Client: My target is the bacterial MunI regulatory protein: MPKASVKTIFGTALRSLREERGYSQEHLAERAGLHRNYVGGVERGERNIALENIVKLAQALSVRAKDLFDALP

The starting nanobody is: EVQLVESGGGLVQAGGSLRLFCAASGFTGSIAWTAWLRQAPGKRREWVAMITRGGRILIADSVKDRFTISRDNAKNTVSLQMNSLKPEDTAIYFCAALIVNPVNPAGTRFHWGQGTQVTVSS

What does the site look like?

Consultant: All structures and outcomes here are predicted, not measured. Numbering runs sequentially along each chain, without an antibody scheme. The target's helices present nonpolar Ile9, Ala13 and Leu17 among Thr12, Arg15, Ser16, Glu20 and Arg21. Its N-terminal loop also contributes, as does a mostly loop region from Ser62 to Pro73. The nanobody covers this surface with all three CDRs and framework Trp47. Each mutant is compared with the template, meaning the best design so far.

Client: What does Arg56Trp + Arg109Asp do?

Consultant: It is predicted to impair binding. In the template, CDR2 Arg56 lies against target Thr12 and Arg15, and CDR3 Arg109 against target Arg64. Removing two like-charge pairings sounds helpful, but the mutant has no reliable pose to show why it falls short.

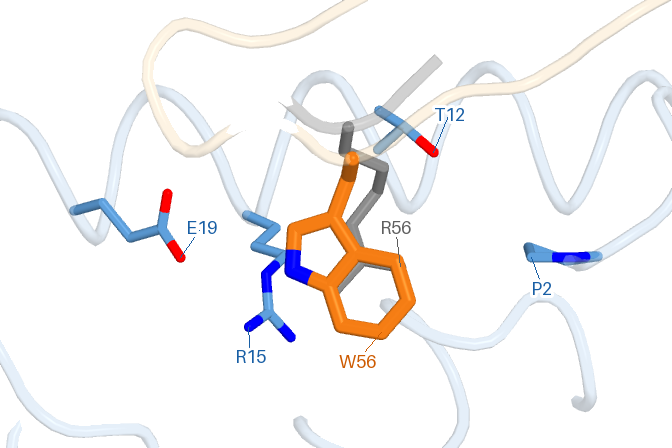
Arg56Trp near target Thr12, Arg15 and Glu19, with the old side chain gray, the new one orange and target residues blue. Dashes in these pictures mark polar contacts in a single prediction; some don't hold up in repeat predictions, and the text doesn't count them.

Client: And Trp33Phe + Arg109Tyr?

Consultant: That pair is predicted to be neutral, so the template stays. In CDR1, Phe33 covers target Ala13 and Ala71 as tryptophan does, suggesting that a smaller ring suffices. Tyr109 removes a positive charge but only grazes target Arg64 and Asp67, while binder Pro105 picks up target Ser62.

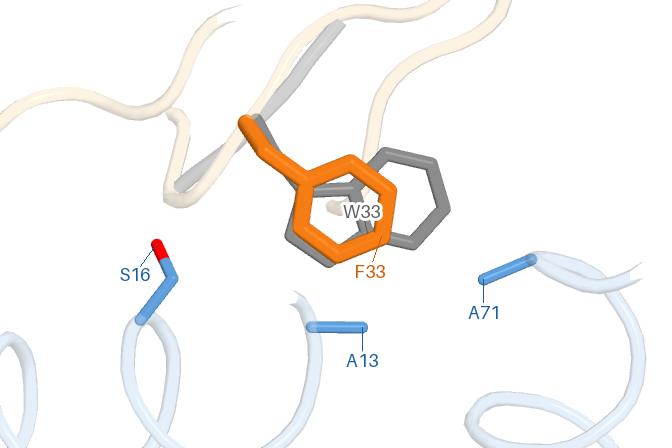
Trp33Phe beside target Ala13, Ser16 and Ala71.

Client: How does Ser30Lys + Thr108Trp fare?

Consultant: It ranks far worse. The template's CDR1 Ser30 hydrogen-bonds to target Glu20, and its CDR3 Thr108 hydrogen-bonds to target Arg21 while resting on Val63. A bulky indole may not fit where that small hydroxyl does, but the mutant's placement is uncertain and either substitution could be responsible.

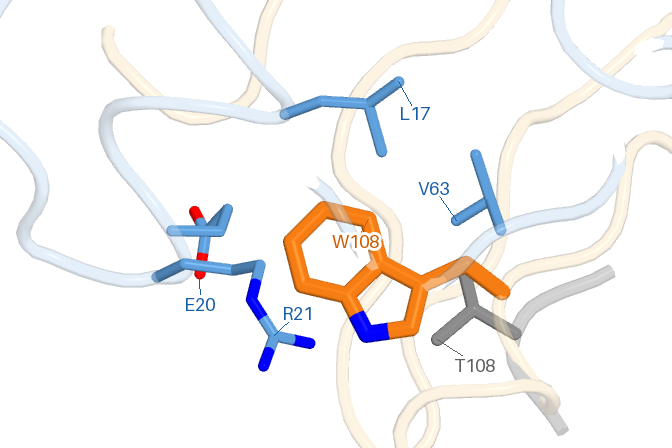
Thr108Trp among target Leu17, Glu20, Arg21 and Val63.

Client: What about Ala32Tyr + Arg109Leu?

Consultant: This is computed to be strongly unfavorable. The backbone of CDR1 Ala32 hydrogen-bonds to target Ser16, a close approach that tyrosine might crowd. Leucine also replaces the long side chain lying along target Arg64. With no dependable complex, their effects cannot be separated.

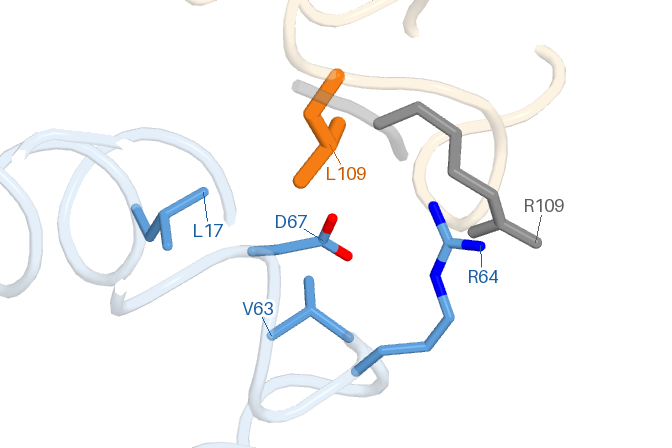
Arg109Leu with target Leu17, Val63, Arg64 and Asp67.

Client: Ile57Val + Arg109Trp?

Consultant: The mutant is predicted to bind more weakly. CDR2 Ile57 only brushes target Met1, and valine is just one carbon smaller. That makes the large ring at binder position 109 a plausible suspect, though no trustworthy pose supports the idea.

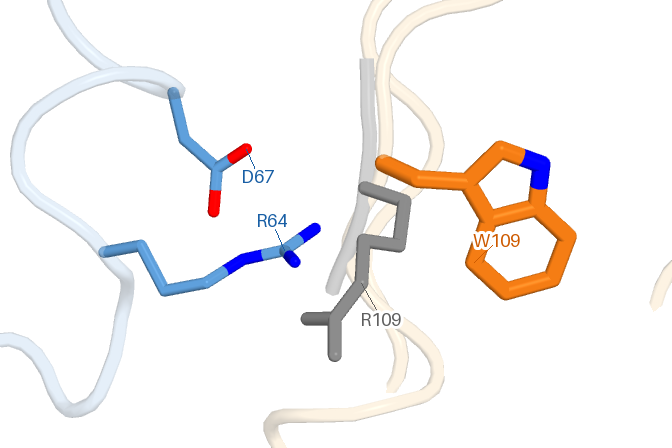
Arg109Trp next to target Arg64 and Asp67.

Client: And Ile57Leu + Arg109Leu, at the same positions?

Consultant: That also ranks worse, and its binding geometry is unresolved. Leucine preserves the size and nonpolar character of binder position 57, at the edge of the site. Once again, a mutant lacking the positive charge near target Arg64 shows no net benefit.

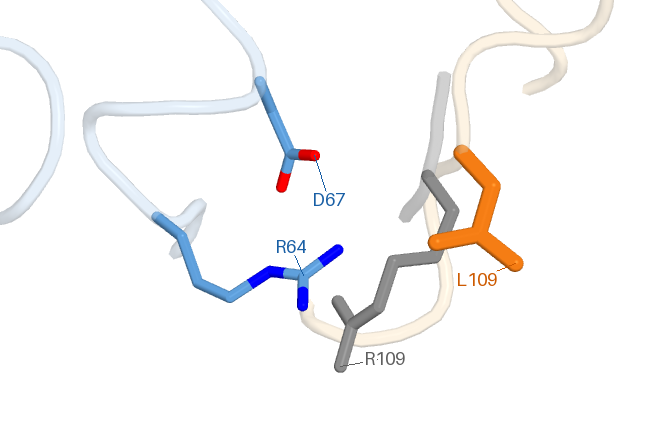
Arg109Leu next to target Arg64 and Asp67.

Client: What happens with Met50Lys + Phe110Leu?

Consultant: It is predicted to be highly deleterious. CDR2 Met50 rests on target Thr12, while CDR3 Phe110 covers target Asp70 and Ala71 and bonds through its backbone to Asp67. Burying a lysine charge in place of methionine could be costly, but the mutant cannot be placed with confidence and Leu110 may contribute.

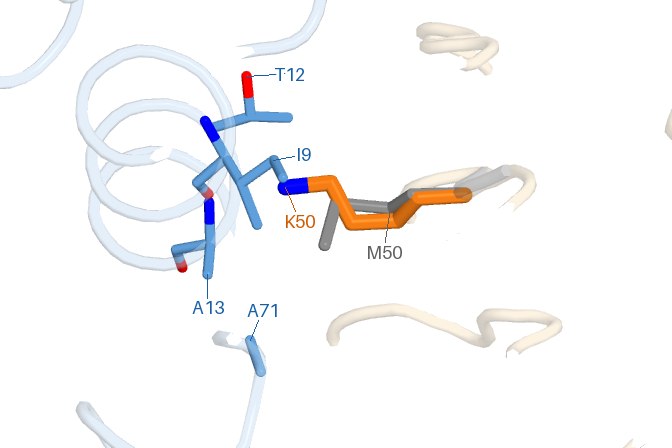
Met50Lys laid onto the template's pose, near target Ile9, Thr12, Ala13 and Ala71.

Client: How about Ile59Tyr + Val100Phe?

Consultant: Weaker binding is predicted. In the template, CDR2 Ile59 touches target Met1 and CDR3 Val100 sits against target Glu20. Both branched side chains become larger rings, which may be hard to accommodate, although no clear pose emerges.

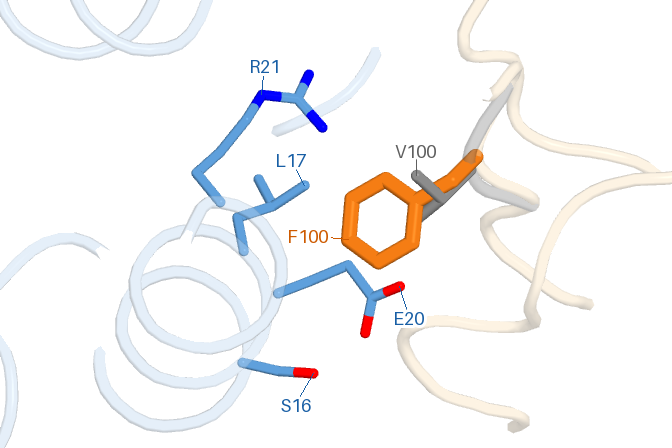
Val100Phe facing target Ser16, Leu17, Glu20 and Arg21.

Client: Thr52Asn + Ala106Ser?

Consultant: This pair ranks far worse and has no well-defined complex. CDR2 Thr52 fits against target Ser16, whereas CDR3 Ala106 hardly reaches target Ser62. Asparagine may lose threonine's compact fit, but these contacts do not explain so large a drop.

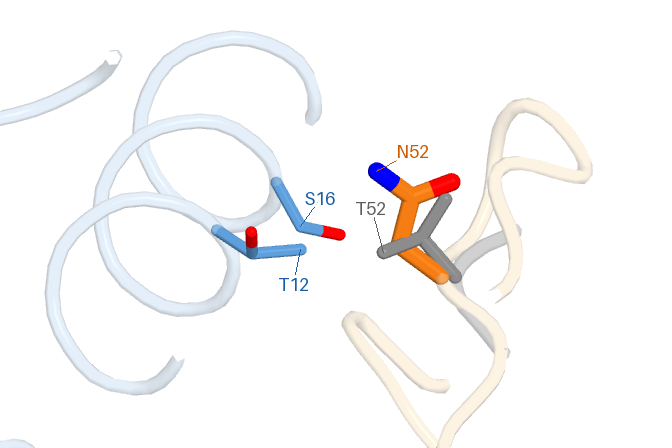
Thr52Asn laid onto the template's pose, beside target Thr12 and Ser16.

Client: What does Ile59Gln do alone?

Consultant: It is predicted to be neutral and is not kept. Glutamine gives up the packing against target Met1 and only skims target Ala4. That nonpolar contact with the tip of the chain therefore seems dispensable.

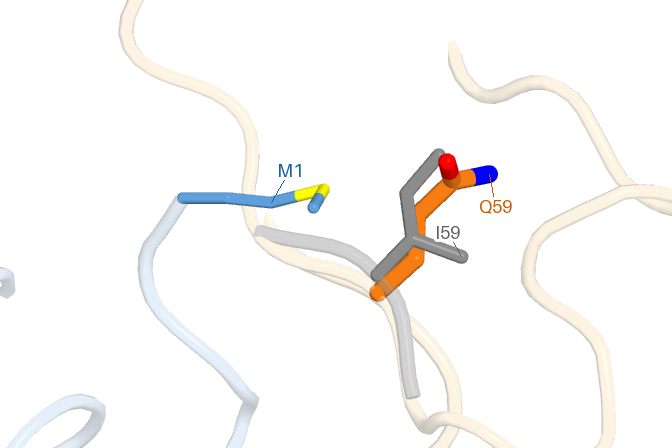
Ile59Gln near target Met1.

Client: And Ser30Arg + Phe110Val?

Consultant: This mutant is predicted to bind much more tightly, and it becomes the template. Where serine offers a hydrogen bond, Arg30 forms a salt bridge with target Glu20 and also bonds to its backbone, a good use of a long, positive side chain. Val110 keeps the backbone hydrogen bond to target Asp67, and its packing shifts from Asp70 and Ala71 to Asp67 and Asp70. Binder Trp47 gains a hydrogen bond to the backbone of target Ala71, perhaps because valine lets the surfaces settle differently. Neither substitution can be credited alone.

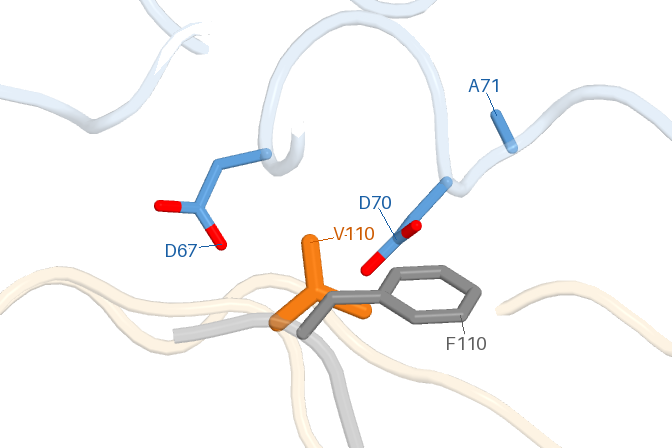
Phe110Val against target Asp67, Asp70 and Ala71.

Client: From there, what about Val100Phe + Val110Phe?

Consultant: It is computed to be unfavorable. Phe100 spreads from target Glu20 onto Leu17 and Arg21, Phe110 regains target Ala71, and binder Pro105 and Ala106 engage target Ser62. However, the hydrogen bonds from binder Trp47 to target Ala71 and from binder Thr108 to target Arg21 disappear, as does binder Ala32's packing on target Ser16. The rings seem to add contact at the expense of the existing fit.

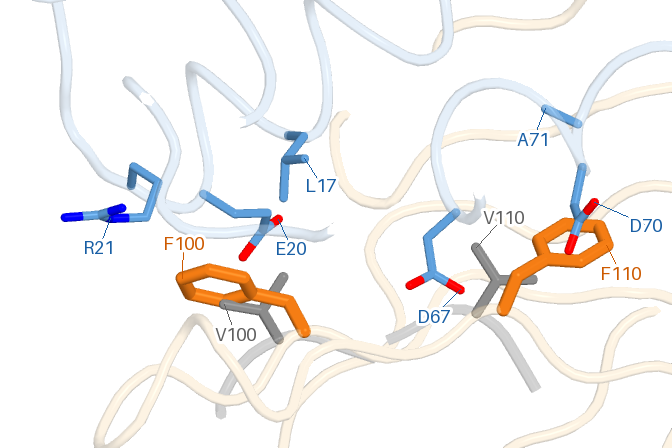
Val100Phe + Val110Phe with target Leu17, Glu20, Arg21, Asp67, Asp70 and Ala71.

Client: Met50Phe?

Consultant: That substitution is predicted to impair binding. Phenylalanine keeps methionine's contact with target Thr12 and adds Ala13 and Ala71, but binder Trp47 loses its hydrogen bond to target Ala71. A rigid ring may disturb its neighbors where flexible methionine adapts.

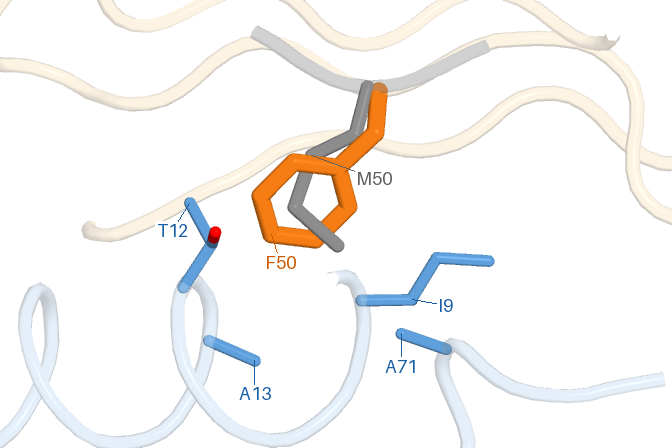
Met50Phe among target Ile9, Thr12, Ala13 and Ala71.

Client: What comes of Arg56Asp + Gly107Asn?

Consultant: It ranks better, and both substitutions carry forward. In the template, Arg56 forms a salt bridge with target Glu19 but also presses against the like-charged Arg15. Asp56 gives up both and only lightly meets target Thr12 and Arg15, so relief of repulsion is a plausible reason. Binder Met50 also shifts from target Thr12 to Ala71. In CDR3, neither Gly107 nor Asn107 holds a lasting target contact, though asparagine could help by restricting the loop.

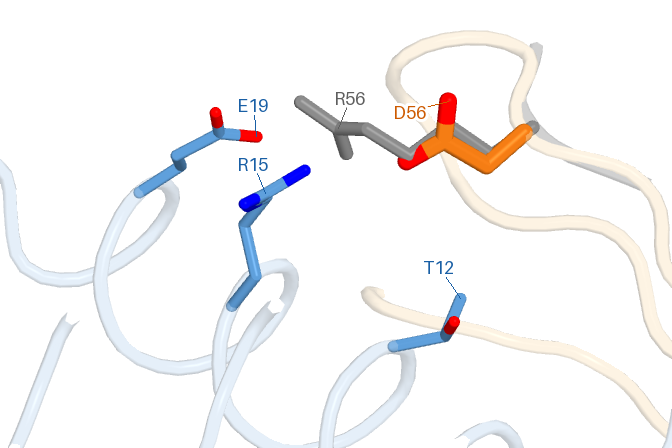
Arg56Asp near target Thr12, Arg15 and Glu19.

Client: And Trp33Lys + Val100Met?

Consultant: Much weaker binding is predicted, with no settled pose. Lysine probably cannot replace a ring lying over target Ala13 and Ala71, whose methyl groups offer nothing to a charge. Exchanging valine for the longer methionine against target Glu20 may add to the cost.

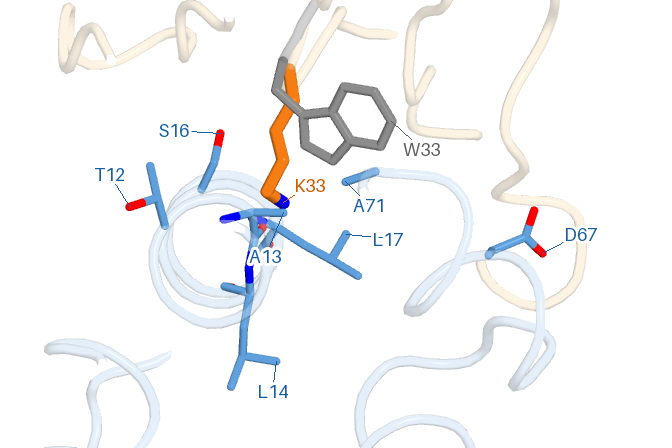
Trp33Lys laid onto the template's pose, near target Ala13, Ser16, Leu17 and Ala71.

Client: What about Trp33Tyr?

Consultant: It is predicted to be beneficial and joins the template. Tyrosine still covers target Ala13 and Ala71. Around it, binder Trp47 gains target Leu72, and binder Val110 and framework Trp112 reach target Ala71 as Met50 leaves it. The backbone hydrogen bonds from binder Ala32 to target Ser16 and from binder Val110 to target Asp67 are lost, so better nonpolar packing apparently outweighs them. Ring size may not be the whole reason, since Phe33 is part of a neutral pair on the starting design.

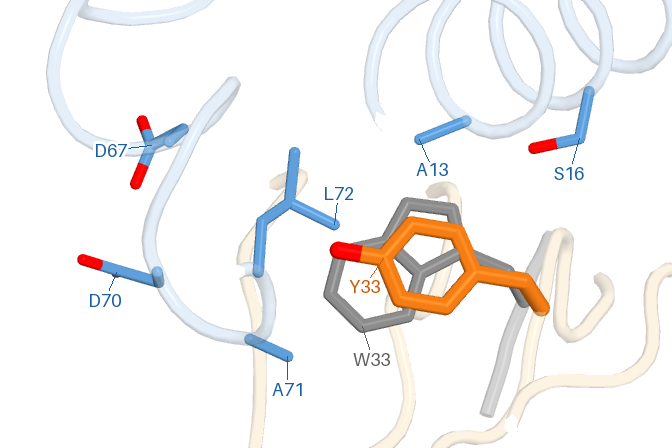
Trp33Tyr with target Ala13, Ser16, Asp67, Ala71 and Leu72.

Client: How does Arg30Tyr + Thr108Arg compare?

Consultant: It is computed to be very unfavorable. Tyrosine cannot reproduce Arg30's salt bridge with target Glu20, and Arg108 would bring a positive charge to where threonine hydrogen-bonds to target Arg21. Both explanations are inferred from the template, because the mutant's own arrangement is uncertain.

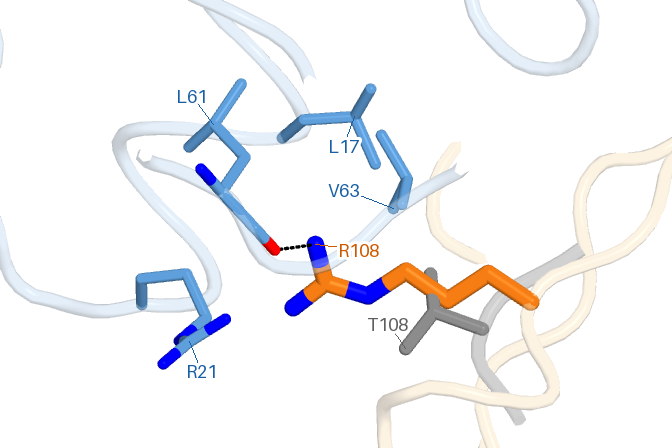
Thr108Arg among target Leu17, Arg21, Leu61 and Val63.

Client: Thr52Tyr + Val110His?

Consultant: This one ranks far worse. Binder Thr52 lies against target Ser16, and binder Val110 against target Asp70 and Ala71. Putting rings in place of these compact side chains could crowd both patches, but there is no credible pose to confirm it.

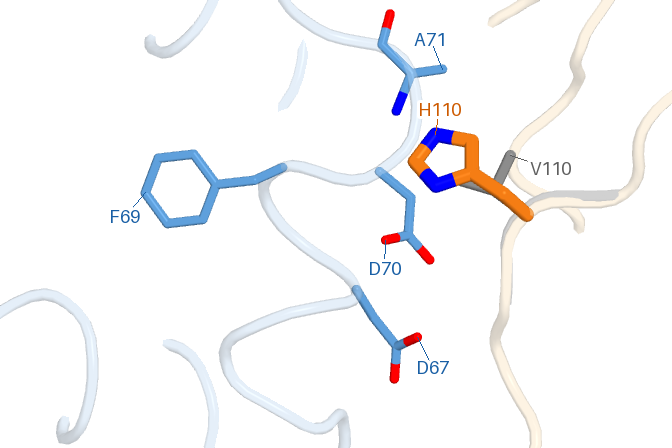
Val110His laid onto the template's pose, near target Asp67, Phe69, Asp70 and Ala71.

Client: And Tyr33Trp + Asn101Asp?

Consultant: The pair is predicted to be deleterious. With tryptophan back, the backbone hydrogen bonds to target Ser16 and Asp67 return, but binder Trp47 loses target Leu72, and binder Val110 and Trp112 lose target Ala71. CDR3 position 101 scarcely meets target Arg21 as either asparagine or aspartate. This largely mirrors Trp33Tyr and supports the value of that packing, although Asp101 may play a part.

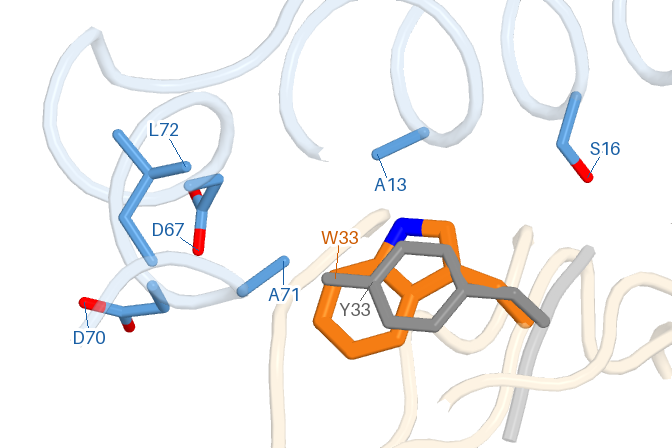
Tyr33Trp with target Ala13, Ser16, Asp67, Ala71 and Leu72.

Client: Which design is best overall?

Consultant: The one carrying Ser30Arg + Trp33Tyr + Arg56Asp + Gly107Asn + Phe110Val. It ranks far better than the start, and its interface is predicted with confidence.

Its sequence is: EVQLVESGGGLVQAGGSLRLFCAASGFTGRIAYTAWLRQAPGKRREWVAMITRGGDILIADSVKDRFTISRDNAKNTVSLQMNSLKPEDTAIYFCAALIVNPVNPANTRVHWGQGTQVTVSS

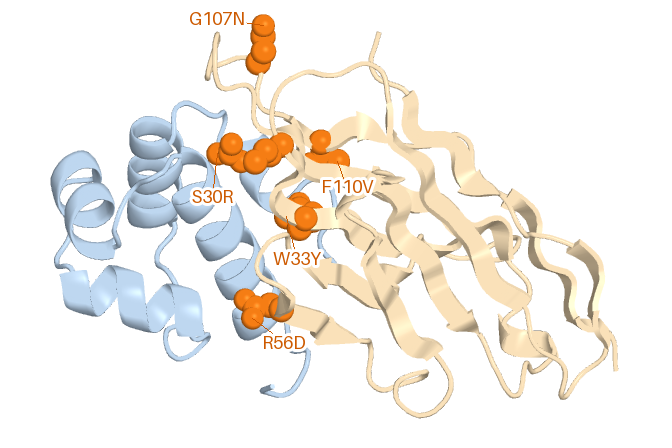
The whole final complex, with the target pale blue, the binder pale orange and side chains that differ from the start as orange spheres.

Client: So what does this target want from a binder?

Consultant: The predictions favor a nonpolar center with well-matched polar edges. Over target Ala13 and Ala71, they favor an aromatic ring at binder position 33, with tyrosine ahead of tryptophan, and flexible Met50 over phenylalanine nearby. Those two preferences rest on single substitutions. Binder Trp47 and Leu58 cover target Ala4 and Ile9, binder Leu98 meets target Leu17, and binder Trp112 meets target Ala71, though no mutant tests these positions.

At the edges, the evidence comes from pairs and is less certain. The favored design engages target Glu20 with positive Arg30 and Arg53, offers target Arg21 hydrogen bonds from Thr108 and the Pro105 backbone, and places Asp56 near target Arg15. It keeps compact side chains at binder positions 32, 52, 100 and 110. Binder position 59 tolerates glutamine, and Arg109 stays despite the neighboring target Arg64, since no mutant replacing it ranks better.

The predictions argue against lysine at binder positions 33 and 50, bulk or positive charge at 108, and rings at the compact positions. On this surface, they favor side chains that preserve their neighbors' fit over ones that merely touch more of the target.